Interviewer: The target is a bacterial acylphosphatase: MNAPASVRATVYGRVQGVFFRAFVEERAQQLGLRGYVRNLPSGNVEVVAEGERERVEKLVEYLKMGPPAARVSRVETTWSEYTGNYSRFRVRY

The starting antibody Fv, numbered sequentially along each chain, is: VH: EVQLVQSGAEVKKPGESLKISCKGSGYTFTYYAIGWVRQMPGKGLEWMGIILPQFDFTRYSPSFQGQVTISADKSISTAYLQWSSLKASDTAMYYCARISDDGDVDVTFEYWGQGTLVTVSS VL: QSVLTQPPSVSGAPGQRVTISCTGSSSINIGGSDVHWYQQLPGTAPKLLIYGNNKRPSGVPDRFSGSKSGTSASLAITGLQSEDEADYYCQSYDNLSDIVVFGGGTKLTVL

The predicted pose of the binder on its target:
Amino acid sequence: MNAPASVRATVYGRVQGVFFRAFVEERAQQLGLRGYVRNLPSGNVEVVAEGERERVEKLVEYLKMGPPAARVSRVETTWSEYTGNYSRFRVRY
Amino acid sequence: EVQLVQSGAEVKKPGESLKISCKGSGYTFTYYAIGWVRQMPGKGLEWMGIILPQFDFTRYSPSFQGQVTISADKSISTAYLQWSSLKASDTAMYYCARISDDGDVDVTFEYWGQGTLVTVSS
Amino acid sequence: QSVLTQPPSVSGAPGQRVTISCTGSSSINIGGSDVHWYQQLPGTAPKLLIYGNNKRPSGVPDRFSGSKSGTSASLAITGLQSEDEADYYCQSYDNLSDIVVFGGGTKLTVL
């Protein structure tokens, strides 16, 4: 794995009720990333993703766009060291 | 004017394959999701799944996962619903519908195709 | 399996008010999701009637209105007319499974 990285992202906006988590799960899996996506009680979405830095960065760009019905106002990211703690990427309920 | 025009009615036998189409016009096809909805004779509406053509992303209803394939051809602004082996119980009206881009609401189906009647009988 | 429950039928005389309920099951709580309504006239495709609980698309008369309270949503039709005879469906989004759910539908008969 080249340039391993981990990100925690909080996605703000109209991002629940619009297939957002399912969209993120598919994109992350296609990128070979590991981690999770979940709805927050605030109405926002949390994403944790680990893998090759360039692929994690690409996922963050997908988060900024979202599916068409979503309205993403902001994506806050915190980058950290790769942990290897995730075996797959999945929606966490 | 936004329009969704579906392919014509189909009469098929059990075991045959089928691919029906939904062509979008009057808007930028890749900016909107297309959903598929089944209505069995005399019954209600059932959501089958959606596709986001820009990302080639599909989401299926659990009842239809593995039963149908949803796809799109962006170059001709067309979404598809496909069976590899039809059953008599697939006899129904099938609608495509475009999901609204209203950022203030959950997923809604704003524009609907005219429907494609699929009849599967021996 | 999430299900939105609607009465199978309602009826009213011309000029009266009718309401159609849409109630979430134990597996879907519509208190946190929008409810949308569709009208399906006989032999036609569904048409969006109410969205975002209470918003009307352009061209829908104001005698159609929607509301949501707690775990239930309601479509109201005032000044009932014969052309309102149709099937009506509620629809929501299940945040527990990320799927779309339609109600079973309500046949409105104008007497």

Designer: Every structure and binding change here is a computed prediction, not a measurement.

Interviewer: Does VL Leu96→Asn with VL Val100→Ile improve recognition of the target?

Designer: Yes, predicted recognition improves, and both mutations carry forward. VL Ile100 rests against target Phe19 as valine does, and its extra carbon may fill the space better. VL Asn96 gives up leucine's faint contact with target Arg21, while nearby VL Asp98 gains a hydrogen bond to target Tyr93. Either mutation could be responsible.

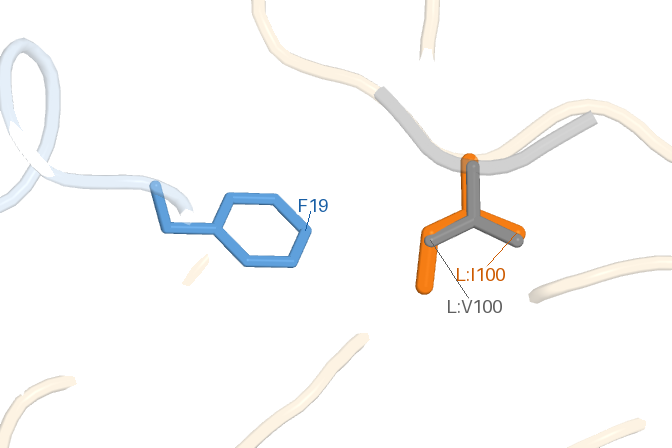
VL Val100→Ile beside target Phe19, with the old side chain gray, the new one orange and the target blue. Here and below, any dashes link polar atoms that lie close in one sampled model; a bond that most other predictions lack is treated as absent in the text.

Interviewer: So if I introduce VH Val105→Pro, does binding go down?

Designer: Yes, predicted binding drops far below the best design so far, so valine stays. In CDR-H3, its backbone hydrogen-bonds to target Arg14. The proline candidate has no reliable bound structure. Proline restricts the backbone and may reshape this loop, but that is only an inference.

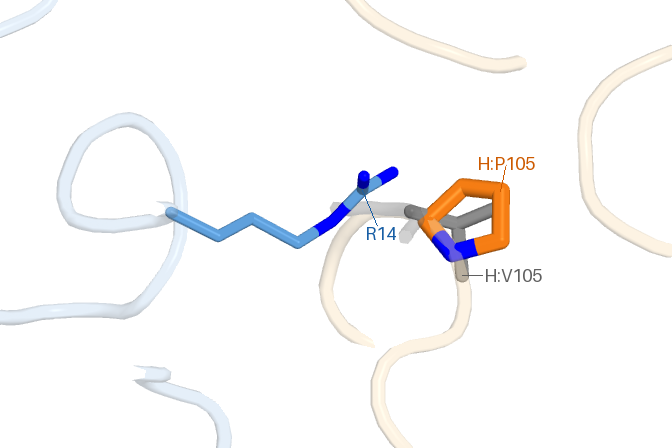
VH Val105→Pro beside target Arg14.

Interviewer: Would you classify VH Val107→Trp as affinity-enhancing, affinity-reducing or neutral?

Designer: Strongly affinity-reducing, by prediction. VH Val107 makes a backbone-to-backbone hydrogen bond with target Gly17 and nestles against target Val18 and Phe19. With tryptophan, the antibody cannot be placed with confidence. A position this close to the target's loop probably has no room for a double ring.

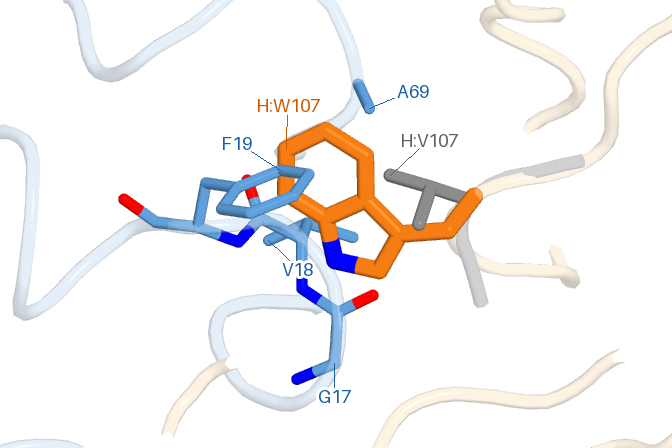
VH Val107→Trp laid onto the earlier design's pose, with target Gly17, Val18, Phe19 and Ala69.

Interviewer: Would VL Asn95→His hurt the binder's grip?

Designer: Yes, it is expected to weaken binding. Histidine keeps the backbone hydrogen bond to target Arg21 and adds packing against target Gln16, so the contacts don't explain the loss. An added contact need not mean a better design, and asparagine stays.

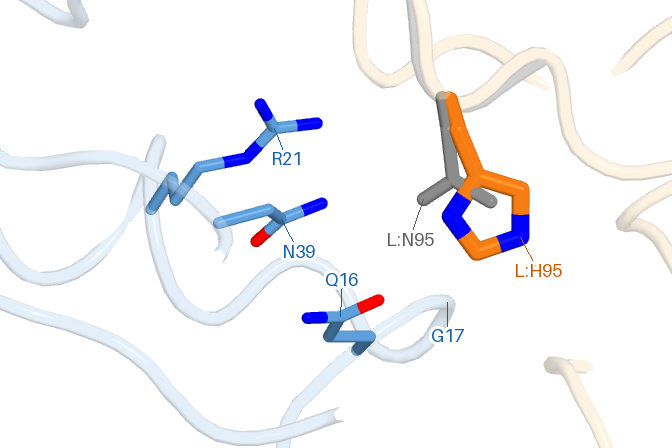
VL Asn95→His among target Gln16, Gly17, Arg21 and Asn39.

Interviewer: Is VH Arg59→Thr with VL Asn96→His likely to gain or lose affinity?

Designer: It is predicted to lose affinity, so neither is kept. The long VH Arg59 lies against target Phe19 and Ala22, whereas threonine reaches only Phe19. VL His96 gains a backbone hydrogen bond to target Arg21 and presses on target Tyr93, but VL Asp98 loses its bond to that tyrosine. The cost could come from either chain.

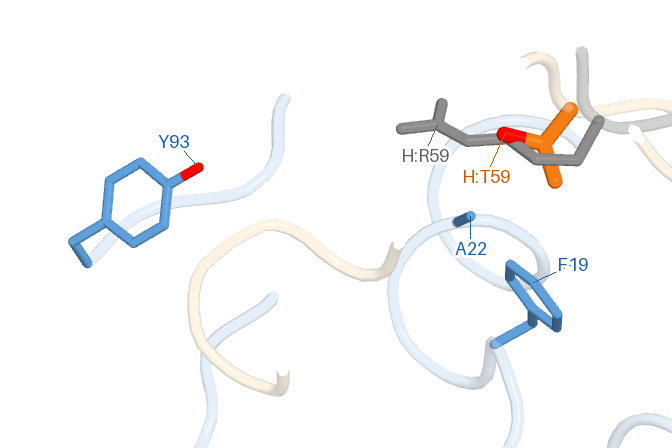
VH Arg59→Thr with target Phe19, Ala22 and Tyr93.

Interviewer: How does VH Asp56→Ser with VL Asn96→Leu alter recognition?

Designer: Modelled recognition worsens. VH Asp56 grazes target Arg27, while serine makes no lasting contact. VL residue 96 only brushes target Tyr93 either way. Both candidates that replace VL Asn96 fare worse, which hints that asparagine is useful, but each carries another mutation that could be to blame.

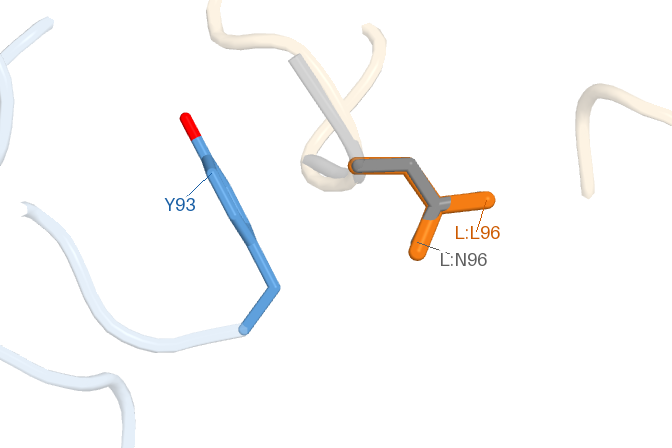
VL Asn96→Leu beside target Tyr93.

Interviewer: Does VH Asp56→Pro confer better recognition?

Designer: No, predicted recognition is about the same, and aspartate stays. VH Pro56 gains a backbone hydrogen bond to target Arg27, while VH Phe55 trades its own bond to that arginine for packing. VH Phe57 also picks up target Phe19, and VH Asp101 target Pro68. These shifts seem to balance, suggesting that the negative charge at VH position 56 is dispensable.

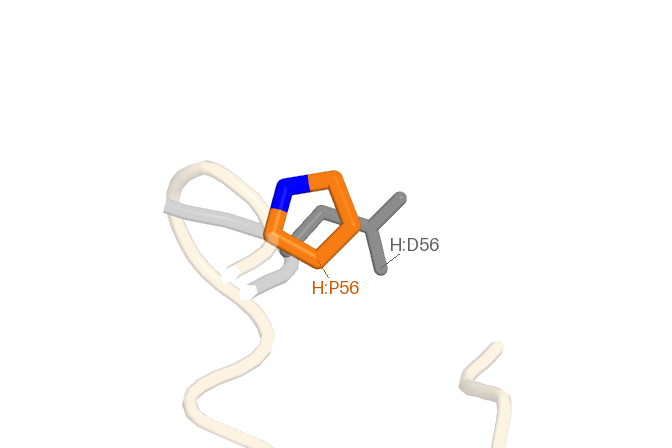
VH Asp56→Pro, with no target residue close enough to be drawn.

Interviewer: If I introduce VL Ser97→Arg and VL Ile99→Val, does binding go down?

Designer: No, computed binding holds roughly steady, and neither is adopted. Before and after, VL residue 97 only skims target Tyr93, and VL residue 99 target Phe19. Such marginal contact may be why even a new positive charge makes little difference.

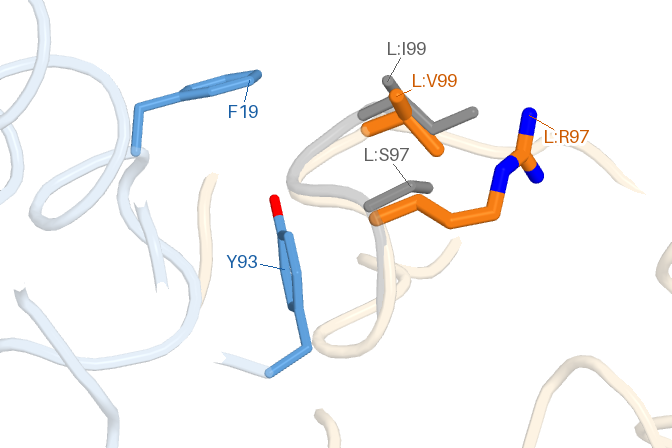
VL Ser97→Arg and VL Ile99→Val with target Phe19 and Tyr93.

Interviewer: How would you classify the effect of VH Phe55→Leu on affinity?

Designer: Affinity-reducing, in the prediction. This CDR-H2 ring sits against Phe23, Tyr62 and Met65 on the target's helices. Leucine keeps the Phe23 contact and the backbone hydrogen bond to target Arg27, but loses Tyr62 and Met65. Being hydrophobic is apparently not enough, as spanning this patch seems to take the broader aromatic ring.

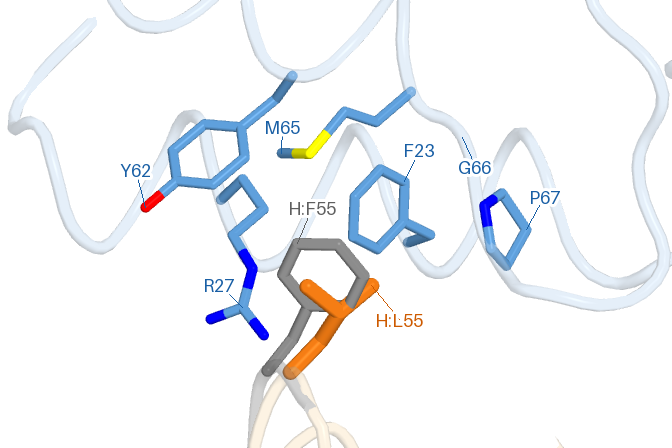
VH Phe55→Leu with target residues including Phe23, Arg27, Tyr62 and Met65.

Interviewer: Would VH Asp101→Gly hurt the grip on the target?

Designer: No, it is predicted to improve it, and this becomes the best design so far. VH Asp101 has a salt bridge and a backbone hydrogen bond to target Arg71, whereas glycine just grazes target Pro68 and Ala69. Those contacts alone don't explain a gain. Glycine's flexibility may let CDR-H3 settle more comfortably, with neighbouring aspartates engaging the arginine instead.

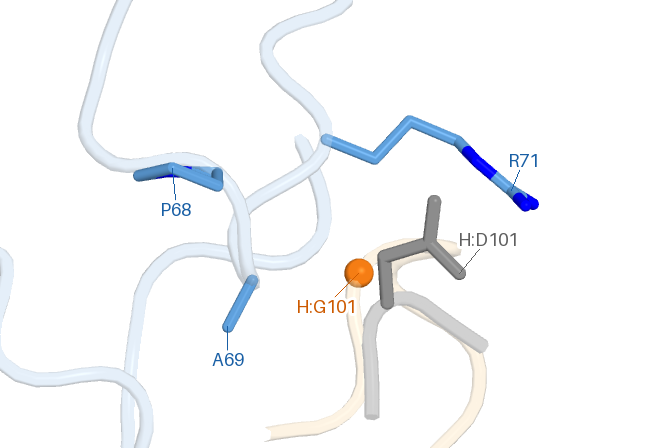
VH Asp101→Gly near target Pro68, Ala69 and Arg71.

Interviewer: Is VL Tyr93→Arg likely to gain or lose affinity?

Designer: A large loss is predicted. The antibody's Tyr93 lies against target Gly17 and Phe19 and hydrogen-bonds to the Phe19 backbone. Arginine leaves no trustworthy pose to inspect. A flexible, charged side chain probably cannot reproduce that combination of flat packing and a well-placed bond.

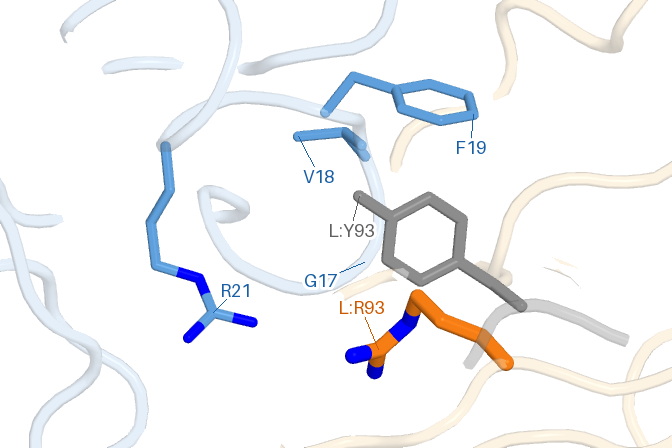
VL Tyr93→Arg with target Gly17, Val18, Phe19 and Arg21.

Interviewer: How do VH Phe55→Gly and VH Phe57→Asp together alter recognition?

Designer: Predicted recognition worsens sharply, and the binding arrangement becomes uncertain. VH Phe55 covers target Phe23, Tyr62 and Met65, while VH Phe57 covers target Ala22, Phe23 and Glu26. Removing both rings presumably strips away much of the packing on the helices, and aspartate may repel Glu26. Their separate costs are unknown.

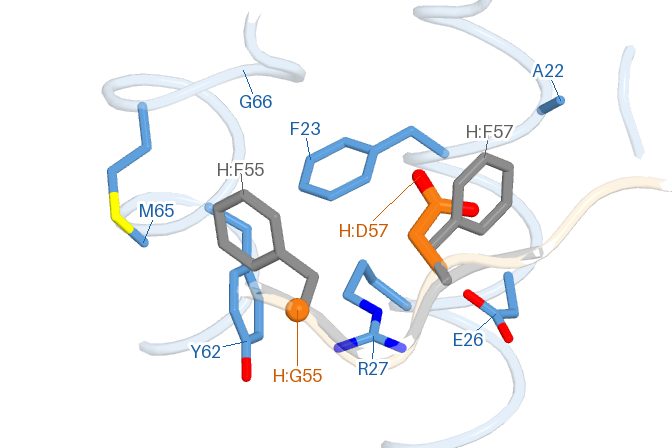
VH Phe55→Gly and VH Phe57→Asp laid onto the earlier design's pose, with target residues including Phe23, Glu26, Tyr62 and Met65.

Interviewer: Does VL Asp98→Ser improve recognition?

Designer: No, computed recognition is far worse. VL Asp98 lies against target Arg21, forms a salt bridge with it and hydrogen-bonds to target Tyr93. The serine candidate yields no dependable complex. Serine is shorter and uncharged, so it cannot form the salt bridge and may not reach the tyrosine.

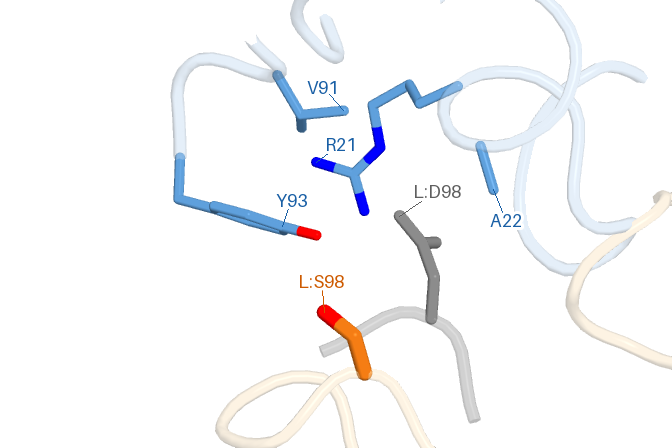
VL Asp98→Ser laid onto the earlier design's pose, with target Arg21, Ala22, Val91 and Tyr93.

Interviewer: So if I introduce VH Tyr31→Lys, does binding go down?

Designer: No, predicted binding goes up, and lysine joins the best design so far. Either residue at this CDR-H1 position makes only glancing contact with target Pro68, so the contacts leave the gain unexplained.

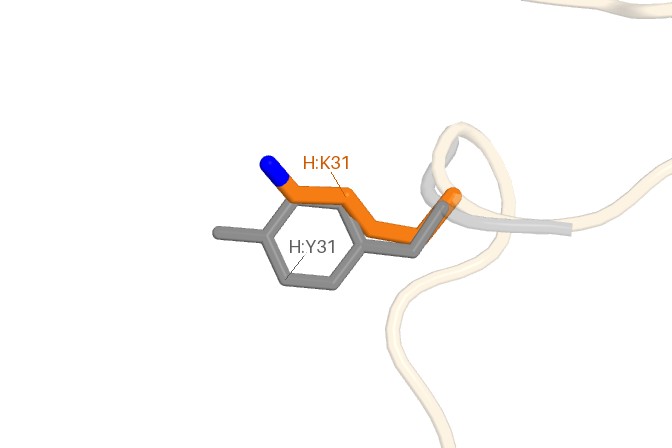
VH Tyr31→Lys, with no target residue near enough to be drawn.

Interviewer: Is VH Gly103→Pro affinity-enhancing, affinity-reducing or neutral?

Designer: It is modelled as strongly affinity-reducing. VH Gly103 makes a backbone-to-backbone hydrogen bond with target Ala69. Proline loses that bond and leans on target Arg71, while VH Asp102 loses its backbone bond to the same arginine. Proline is rigid and lacks a backbone amide hydrogen, so it probably cannot support this close fit.

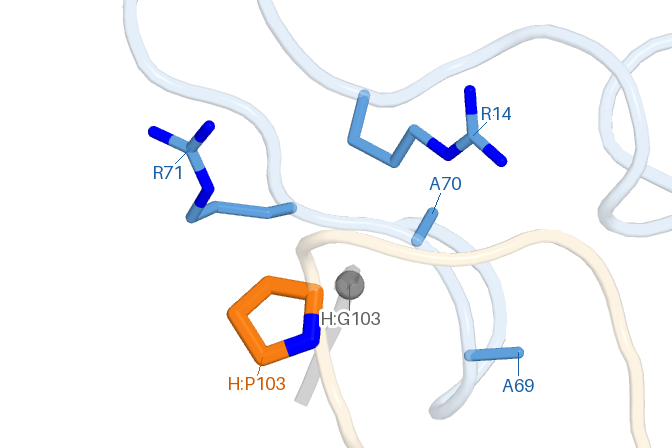
VH Gly103→Pro with target Arg14, Ala69, Ala70 and Arg71.

Interviewer: Would VH Val105→Pro with VH Asp106→Ser hurt the binder's grip?

Designer: Yes, it is expected to weaken binding. VH Val105 now only brushes target Arg14 and Val18, and proline packs against Arg14. Serine, however, gives up VH Asp106's salt bridge to Arg14 and its contact with target Gly17. The disruption spreads along the loop: VH Asp102 and Asp104 lose their bonds to target Arg71, and VH Gly103 its bond to target Ala69. Proline alone costs more in the earlier candidate, but the background differs, so this doesn't show that serine helps.

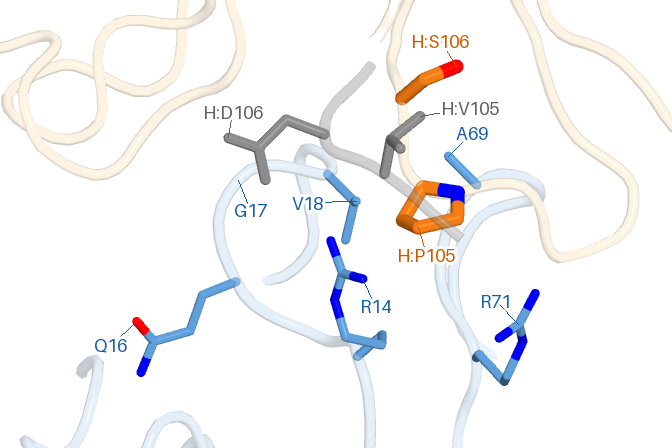
VH Val105→Pro and VH Asp106→Ser with target residues including Arg14, Gly17, Ala69 and Arg71.

Interviewer: Which design is best overall?

Designer: The one carrying VH Tyr31→Lys, VH Asp101→Gly, VL Leu96→Asn and VL Val100→Ile, which is predicted to bind far better than the start. Its sequence is: VH: EVQLVQSGAEVKKPGESLKISCKGSGYTFTKYAIGWVRQMPGKGLEWMGIILPQFDFTRYSPSFQGQVTISADKSISTAYLQWSSLKASDTAMYYCARISGDGDVDVTFEYWGQGTLVTVSS VL: QSVLTQPPSVSGAPGQRVTISCTGSSSINIGGSDVHWYQQLPGTAPKLLIYGNNKRPSGVPDRFSGSKSGTSASLAITGLQSEDEADYYCQSYDNNSDIIVFGGGTKLTVL

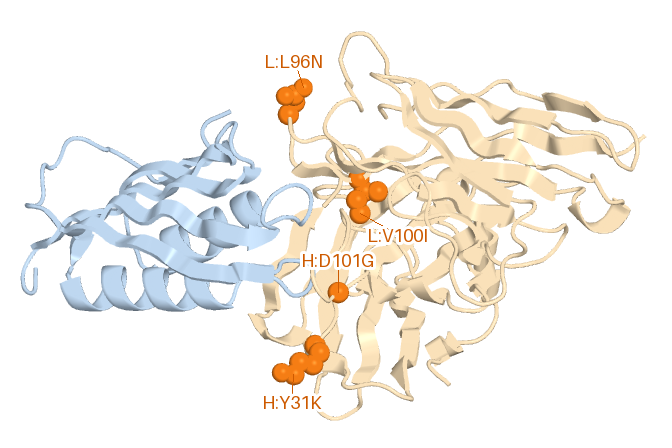
The final complex, with the target pale blue, the binder pale orange and side chains that differ from the start as orange spheres.

Interviewer: What does this target want from a binder?

Designer: The predictions favor a largely hydrophobic enclosure for target Phe19, built from VH Trp47, Ile50, Arg59 and Val107 with VL Tyr93 and Ile100. VH position 107 does better compact, and VL position 93 as tyrosine. Against the helical patch around target Phe23, they favor aromatic rings at VH positions 55 and 57.

They also favor aspartates facing the target's arginines: VH Asp106 and VL Asp34 at Arg14, VL Asp98 at Arg21, and VH Asp104 at Arg71. Placement seems to matter more than total charge, since VH position 101 does better as glycine. Glycine also suits VH position 103, where the backbones meet. Elsewhere, the favored design has VH Lys31 and VL Asn95 and Asn96, for less clear reasons.

The predictions argue against proline at VH positions 103 and 105, a bulky ring at VH 107, shrinking the CDR-H2 aromatics, arginine at VL 93, and removing the carboxylate at VL 98.